The target was a stress-response A/B barrel domain-containing protein from the Terrabacteria group. The site addressed by the binder, an antibody Fv, spanned two helical stretches, their adjoining loops and part of a strand.

Target sequence: MIVHIVLFKWTEEATPEAIAGALEGLGQLKAKIPGIIDLSCGTNFSERSQGFQHGLVVKFTDKTALEAYTPHPDHQAVVQNLIKPILAEILAVDYEV

Starting Fv: VH: QVQLVQSGAEVKKPGASVKVSCKASGYTSSKLEINWMRQAPGQGLEWMGWISRIFGLQTYADKFQGRVTFTLDTSISTAYMELSRLRSDDTAVYYCARDPLGYYNYFDYWGQGTLVTVSS VL: DVVMTQSPLSLPVTLGQPASISCRSSQSLLFGGGSDYLHWYLQKPGQSPQLLIYLASRRASGVPDRFSGSGSGTDFTLKISRVEAEDVGVYYCMQSVQGPYTFGQGTKLEIK

The predicted pose of the binder on its target:
Amino acid sequence: MIVHIVLFKWTEEATPEAIAGALEGLGQLKAKIPGIIDLSCGTNFSERSQGFQHGLVVKFTDKTALEAYTPHPDHQAVVQNLIKPILAEILAVDYEV
Amino acid sequence: QVQLVQSGAEVKKPGASVKVSCKASGYTSSKLEINWMRQAPGQGLEWMGWISRIFGLQTYADKFQGRVTFTLDTSISTAYMELSRLRSDDTAVYYCARDPLGYYNYFDYWGQGTLVTVSS
Amino acid sequence: DVVMTQSPLSLPVTLGQPASISCRSSQSLLFGGGSDYLHWYLQKPGQSPQLLIYLASRRASGVPDRFSGSGSGTDFTLKISRVEAEDVGVYYCMQSVQGPYTFGQGTKLEIK
């Protein structure tokens, strides 16, 4: 099982509506992309956030599922149209369990 | 000084492939994002897609999907565009360009262009 | 796809006179908190494009202040307050609010 963790820091100009649209787009990927065991995202309420405002956790069946997810058309559309215009910084962690 | 230096002009037969290189220099490459455009003779500019180190992925305009591949060699700060199954209407100048921030989606520096001529 | 329409497509101008180029999009370019993802490029004869204006109104580094951009939503304007000989070339607007990124047809500026 592969765990894929992403932290988002949005631009100053990002509106609540734009952020909500990005998170909704990410949430919809579970139903559209095979090999996702679980997907969750939410507000970062940690005092040790370093300015990262939201997190995403995606669990994949294996490395092949993660490799298919990255170039998947639905994932790419969310990245290009909903995330990229408002993303100031990203941090990703991938590990196997 | 930021520079994008592209490989030289190519002459190809229909059905062949071409690989154009784009070497970036004069800035930190930790957020390297390269967009590819083309311009047919006497025509306007057409966006082909981008490759991003930040996202670890590449995106292609639908028109080129299945024929174009972008790659990135971060060790030498060089991006590549490979276009396969060339047709005569692929004759164009191909440009690489840098997106400096990755979120305003504008191109501040462009390569000098690479002419690809496809003739039978 | 977002369609970008420039006018005029040909712009003959007398040296030292003002010039104005219009760019219209098929949908709003406003995104991400109220920024318009509309950019202007100049392609001088025999050269690659160079950035003039980004986000509708922000001048790129090294661009003379006789160039200015304005507009919001679907209607945008590039202005040159006093045209110089070095301003000859083809001007393109580009939207990058939505993929695929798309360019206007270009406006060829020539000296009369």

All structures here were computed, and each verdict on binding was a prediction drawn from a modeled interface, with nothing measured. Binder residues are marked HC (heavy chain) or LC (light chain) and numbered sequentially along each chain; unmarked residues belong to the target. Each mutant was made from the best design so far, called the working design, and compared with it.

The first mutant carried HC Y104→F in CDR-H3, where the tyrosine lay against E13 and hydrogen-bonded to it. The change was predicted to be severely damaging. No reliable model of the complex emerged. Phenylalanine keeps the ring but lacks the hydroxyl, which suggested that the polar bond to the glutamate mattered.

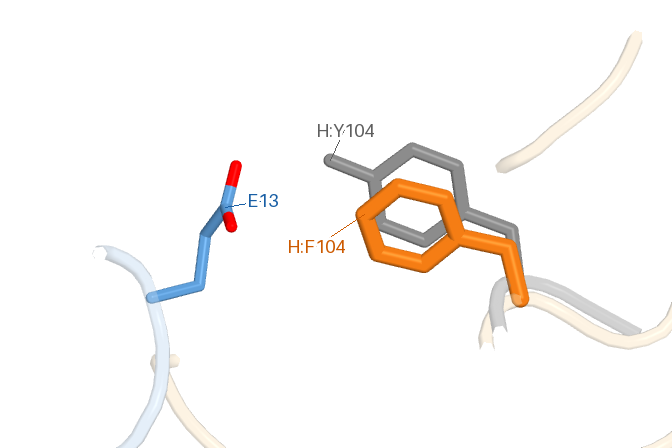
HC Y104→F beside target E13, with the old side chain in gray, the new one in orange and the target residue in blue. In every panel, a dashed line is a polar contact in that particular model; some don't hold up in repeat predictions, and the text doesn't count them.

In CDR-H1, HC E33→D shortened a side chain that formed a salt bridge with K84. The prediction was again one of severe damage, and the Fv could not be placed with confidence. Aspartate has the same charge with one less methylene, so reach or local geometry was the likely difficulty.

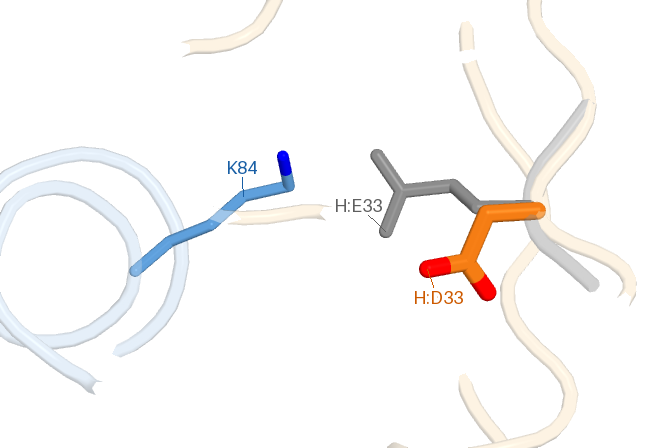
HC E33→D near target K84, with the mutant laid onto the earlier design's pose.

LC G32→L added a side chain to CDR-L1 where glycine only grazed T15 and A18. This mutant was predicted to be damaging. The leucine rested against E17 and A18 and made a backbone hydrogen bond to T15, while HC N105 gained packing against K84. These added contacts did not explain the result.

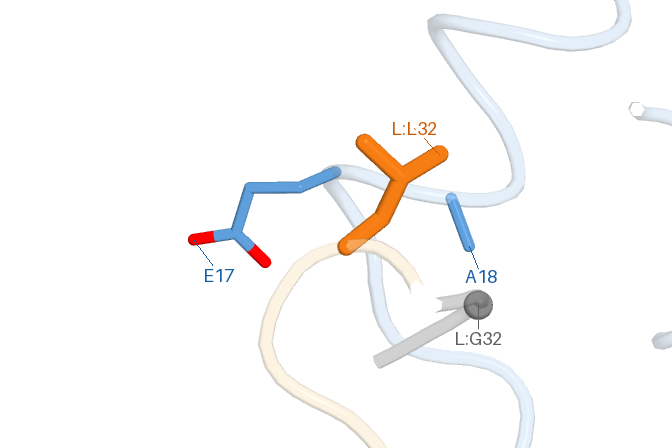
LC G32→L with target E17 and A18, the old binder laid onto the new pose.

The change LC G99→S replaced a CDR-L3 glycine whose backbone hydrogen-bonded to N81. It was predicted to be highly damaging and left no dependable binding arrangement. Glycine can adopt backbone angles that other residues disfavor, and the loop may have needed that freedom to meet N81.

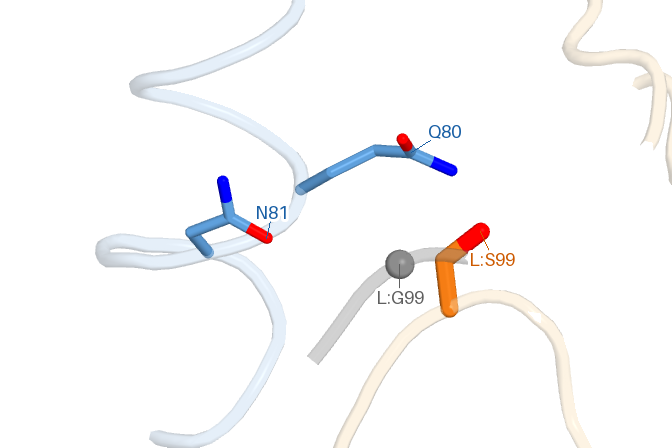
LC G99→S beside target Q80 and N81.

HC Q58→F altered a CDR-H2 residue that also used its backbone, in a hydrogen bond to Q76. Phenylalanine was predicted to be tolerated, with no clear gain, and the starting Fv remained the working design. Packing against P71 took the place of the hydrogen bond, perhaps an even exchange.

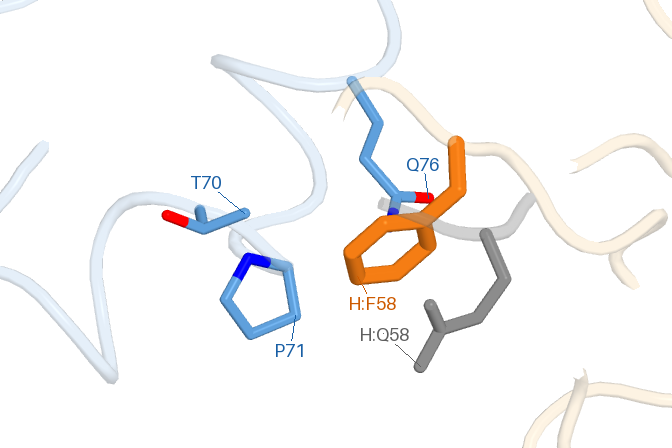
HC Q58→F with target T70, P71 and Q76.

In CDR-H3, HC Y103→G removed a ring that lay against T11, L87 and A88. The change was predicted to be advantageous and entered the working design. The glycine formed a backbone-to-backbone hydrogen bond with L87, and new packing joined HC W50 to V79, HC I54 to I90 and HC F55 to I83. Lost were the HC E33 salt bridge and HC G102 backbone bond to K84, along with the contact of HC L57 with T70. Removing the bulky ring probably let the main chain approach the target and CDR-H2 settle onto its nonpolar side chains.

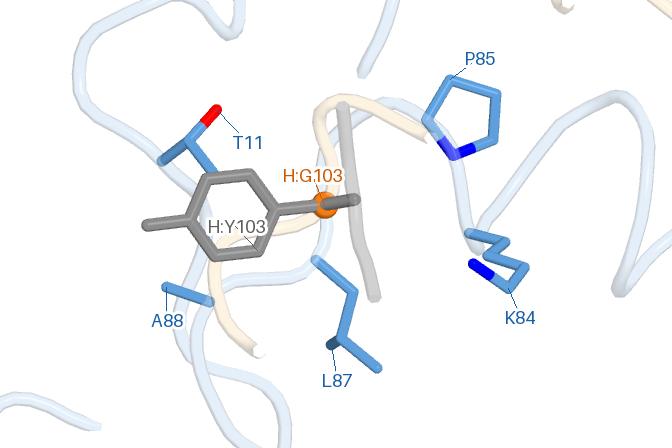
HC Y103→G among target T11, K84, P85, L87 and A88.

The next mutant combined LC S35→Y in CDR-L1 with LC Y101→M in CDR-L3. The serine had hydrogen-bonded to E13, and the original tyrosine had lightly touched Q80 and K84. Together the changes were predicted to be damaging. LC Y35 lay against E13 without the hydrogen bond, and LC M101 only brushed Q80. Losing a polar partner for E13 was a plausible cause, although neither change was tested alone.

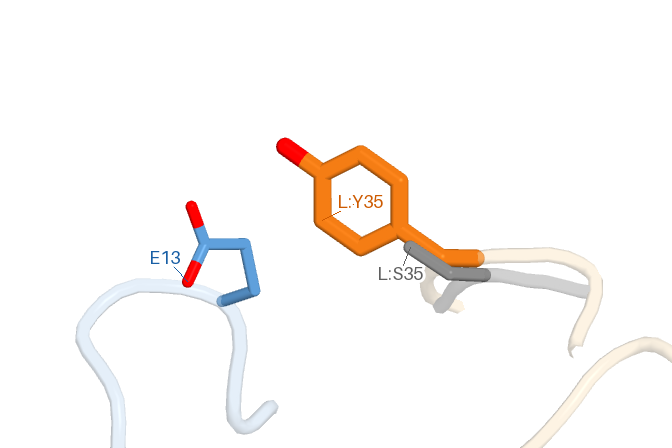
LC S35→Y beside target E13.

LC G99→L returned to the glycine whose backbone bonded to N81. Leucine was predicted to be damaging here. It made only glancing contact with Q76 and Q80, and the Fv shifted. HC W50 and HC L57 left V79 and HC Q58 lost its bond to Q76, while new contacts linked HC L57 to T70, HC T59 to Q76 and HC G102 to K84. Since the smaller serine had also done harm, a need for glycine's backbone freedom seemed likelier than bulk alone.

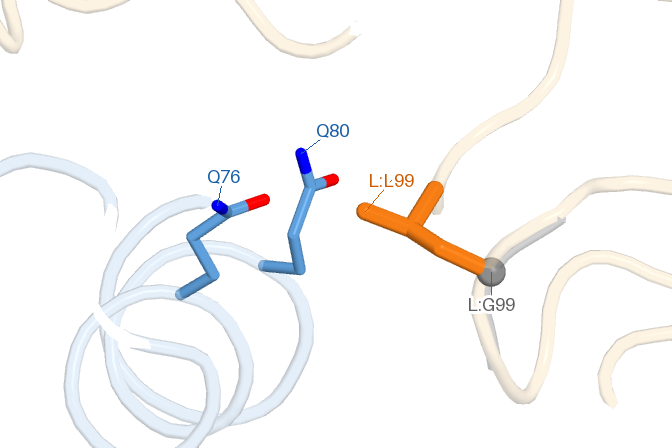
LC G99→L with target Q76 and Q80, the old binder laid onto the new pose.

HC F55→H changed the CDR-H2 ring that nestled among V79, I83, L87 and I90. The predicted effect was severely damaging, with no trustworthy complex to inspect. Histidine is smaller and much more polar than phenylalanine, and these aliphatic side chains presumably offered its nitrogens no hydrogen-bond partner.

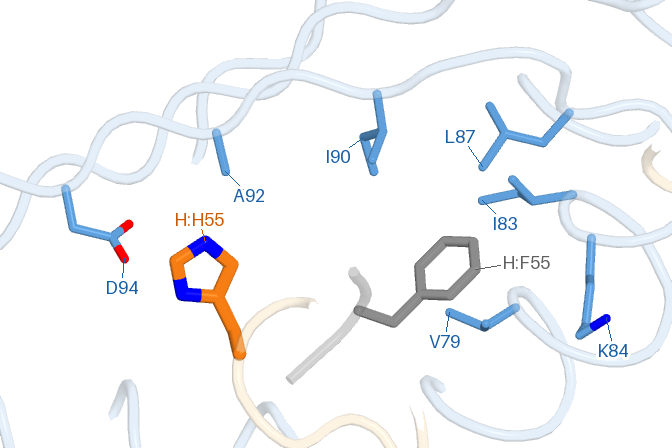
HC F55→H laid onto the earlier design's pose, with target V79, I83, K84, L87, I90, A92 and D94.

With HC N105→R, a long, positive side chain replaced a CDR-H3 asparagine that both hydrogen-bonded to K84 and packed against it. This too was predicted to be strongly damaging. The arginine bonded instead to N81 and the backbone of Q80. HC E33 regained its salt bridge with K84, but HC W50 lost V79, HC Q58 lost Q76 and LC F31 lost I86. Fitting a large cation beside the target's lysine may have disturbed the surrounding interface.

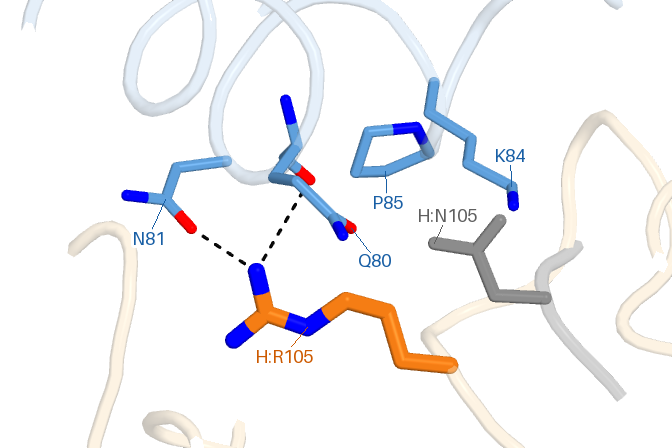
HC N105→R with target Q80, N81, K84 and P85.

LC G32→F revisited the CDR-L1 glycine, which by now made a backbone hydrogen bond to T15. Predicted to be advantageous, this mutant became the working design. The phenylalanine kept that bond and spread across E17, A18, G21 and L82. A flat ring may have suited the helix surface left open by G21, which has no side chain. Leucine had reached neither G21 nor L82, but it was tried before HC Y103→G, so the background could also have contributed to the difference.

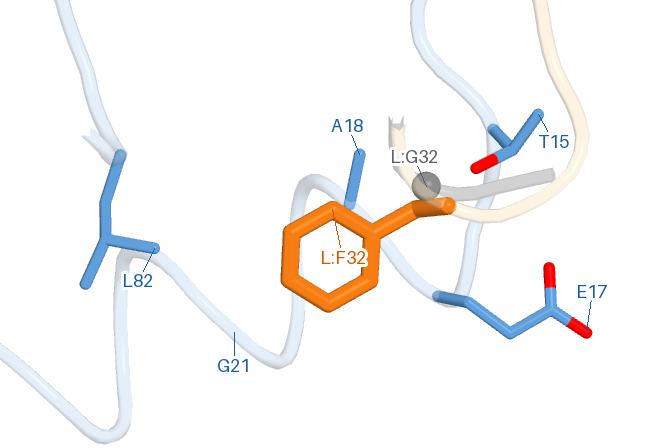
LC G32→F with target T15, E17, A18, G21 and L82.

Farther along CDR-L1, LC Y37→L replaced a tyrosine that rested on P85 and hydrogen-bonded to its backbone. The change was predicted to be tolerated, essentially neutral, and was not kept. Leucine made no lasting target contact. CDR-H3 gained packing between HC L101 and L87 and backbone bonds from HC G102 to K84 and L87, while HC Y104 and HC N105 lost packing. This rearrangement may have compensated for the missing tyrosine.

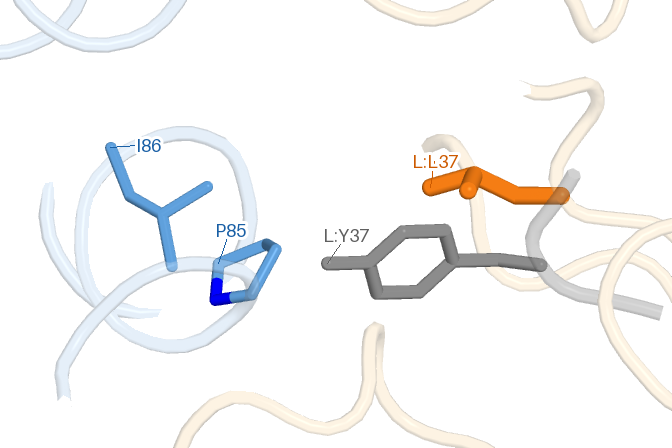
LC Y37→L near target P85 and I86.

HC L57→Q put an amide in CDR-H2 where leucine had lain against V79. The mutant was predicted to be severely damaging, and its position on the target was uncertain. As at HC position 55, a polar group probably made a poor match for the nonpolar surface around V79.

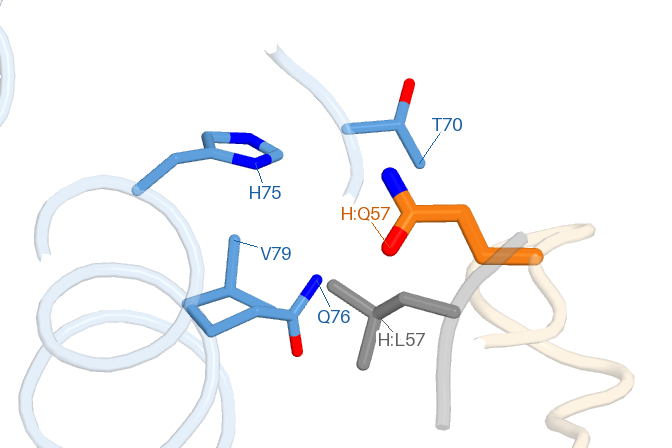
HC L57→Q with target T70, H75, Q76 and V79.

In CDR-L3, LC Q98→T shortened a residue that only skimmed N81. Threonine was predicted to be tolerated without benefit, leaving the working design unchanged. It hydrogen-bonded to N81, but LC F31 lost its packing against L82, and the two effects may have canceled.

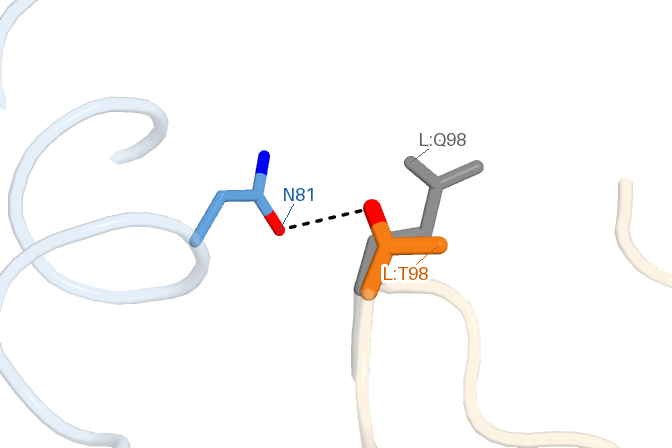
LC Q98→T beside target N81.

The paired changes HC P100→E and HC L101→P moved a proline one step along CDR-H3 and introduced an acid. Neither original residue had touched the target consistently. The pair was predicted to be advantageous, and both were carried forward. HC E100 made no persistent contact and HC P101 merely grazed A88, yet hydrogen bonds appeared from HC K31 to the backbone of L87, from HC Y104 to the backbone of E13 and from LC Y101 to Q80. The benefit was probably indirect, through loop shape, and could not be assigned to either change alone.

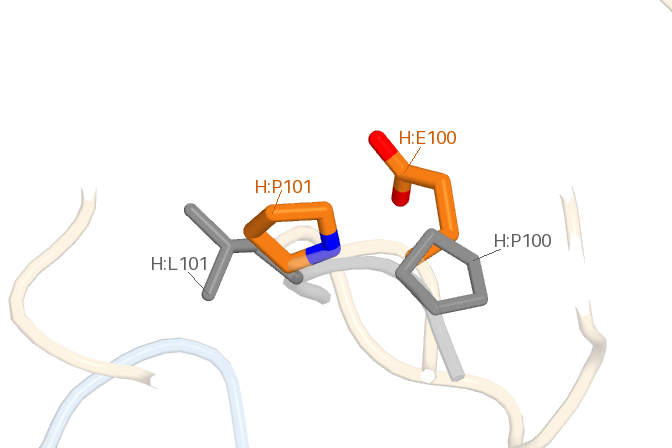
HC P100→E and HC L101→P, with no target residue close enough to be drawn.

Another double mutant joined HC W50→T in CDR-H2 with LC L55→K in CDR-L2. The tryptophan had covered V79, Q80 and K84 and hydrogen-bonded to Q80, whereas the leucine had no stable contact. The combination was predicted to be damaging. LC K55 formed a salt bridge with E13, but HC T50 no longer engaged the target. HC F55 traded I83 and I90 for K84, and HC K31 lost its bond to L87, although CDR-H2 found new contacts with Q76 and Q80. Loss of the broad indole may have outweighed the new charge pair, but the two effects were not separated.

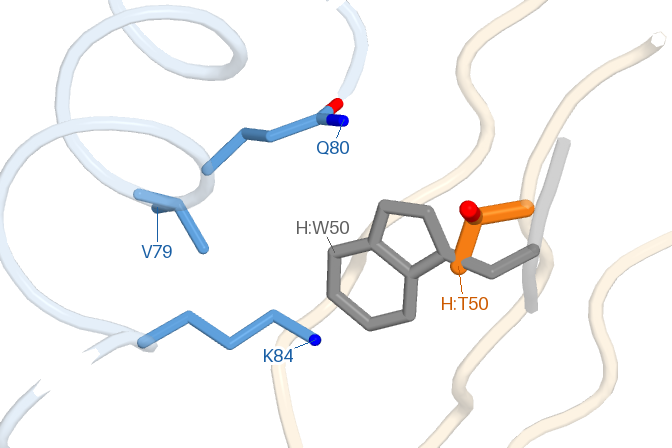
HC W50→T with target V79, Q80 and K84.

HC Q58→P again replaced the glutamine whose backbone bonded to Q76. Proline was predicted to be highly damaging, and no credible complex was obtained. Phenylalanine had been tolerated here even without that bond, so the likelier cause was a distortion of CDR-H2 by proline, which restricts the backbone and lacks an amide hydrogen.

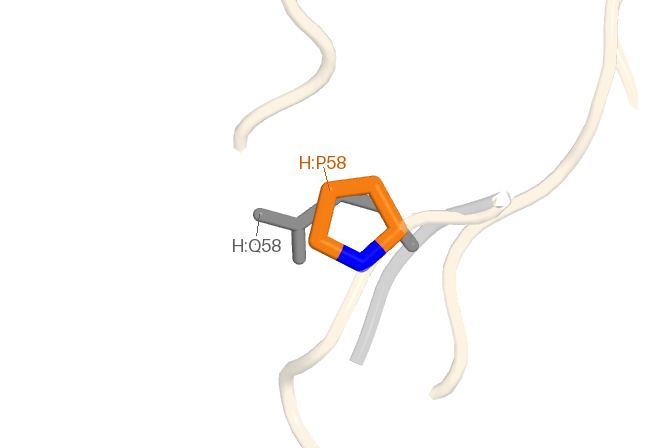
HC Q58→P laid onto the earlier design's pose, with no target residue near enough to be drawn.

HC S30→T, at a CDR-H1 position with no regular target contact, was combined with HC L57→M, at the leucine lying against V79. The mutant was predicted to be tolerated, about level with the working design, and was not adopted. The threonine stayed clear of the target, the methionine touched H75, Q76 and V79, and LC Y101 lost a hydrogen bond to K84. Unlike glutamine, methionine probably preserved the nonpolar character that suited this position.

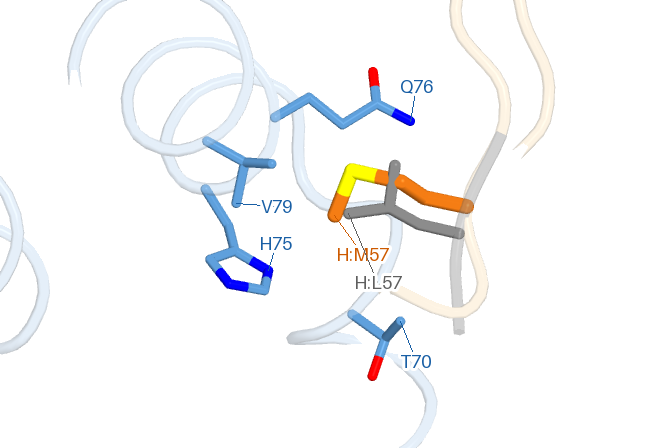
HC L57→M with target T70, H75, Q76 and V79.

The best design overall therefore carried HC P100→E, HC L101→P, HC Y103→G and LC G32→F. It was predicted to be far better than the starting Fv, and its interface was modeled with confidence.

Final Fv: VH: QVQLVQSGAEVKKPGASVKVSCKASGYTSSKLEINWMRQAPGQGLEWMGWISRIFGLQTYADKFQGRVTFTLDTSISTAYMELSRLRSDDTAVYYCARDEPGGYNYFDYWGQGTLVTVSS VL: DVVMTQSPLSLPVTLGQPASISCRSSQSLLFFGGSDYLHWYLQKPGQSPQLLIYLASRRASGVPDRFSGSGSGTDFTLKISRVEAEDVGVYYCMQSVQGPYTFGQGTKLEIK

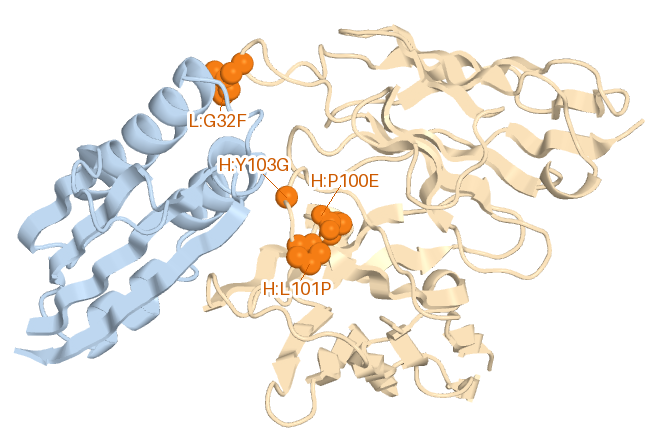
The whole final complex, with the target in pale blue, the binder in pale orange and the side chains that differ from the start as orange spheres.

Against this target, the predictions favored a binder that covered two largely nonpolar patches. The first, formed by V79, I83, L87 and I90, was met by HC W50, HC I54, HC F55 and a hydrophobic residue such as leucine or methionine at HC position 57. The second, around A18, G21, L82, P85 and I86, was met by the aromatic rings of LC F31 and LC F32. The target's charged groups had closely fitted polar partners: HC D99, HC N105 and LC Y101 for K84, and the hydroxyls of HC Y104 and LC S35, together with LC R58, for E13. Loop shape also appeared to count, with glycine favored at LC position 99 and HC position 103, and HC E100 and HC P101 favored as a pair.

The predictions argued against polar replacements at HC positions 55 and 57, arginine at HC position 105, proline at HC position 58 and a side chain at LC position 99. They also warned against two seemingly conservative steps, shortening HC E33 and removing the hydroxyl of HC Y104, though both were tested only in the starting Fv. An added contact was not enough to make a change favorable, and each had to be weighed against what happened across the rest of the modeled interface.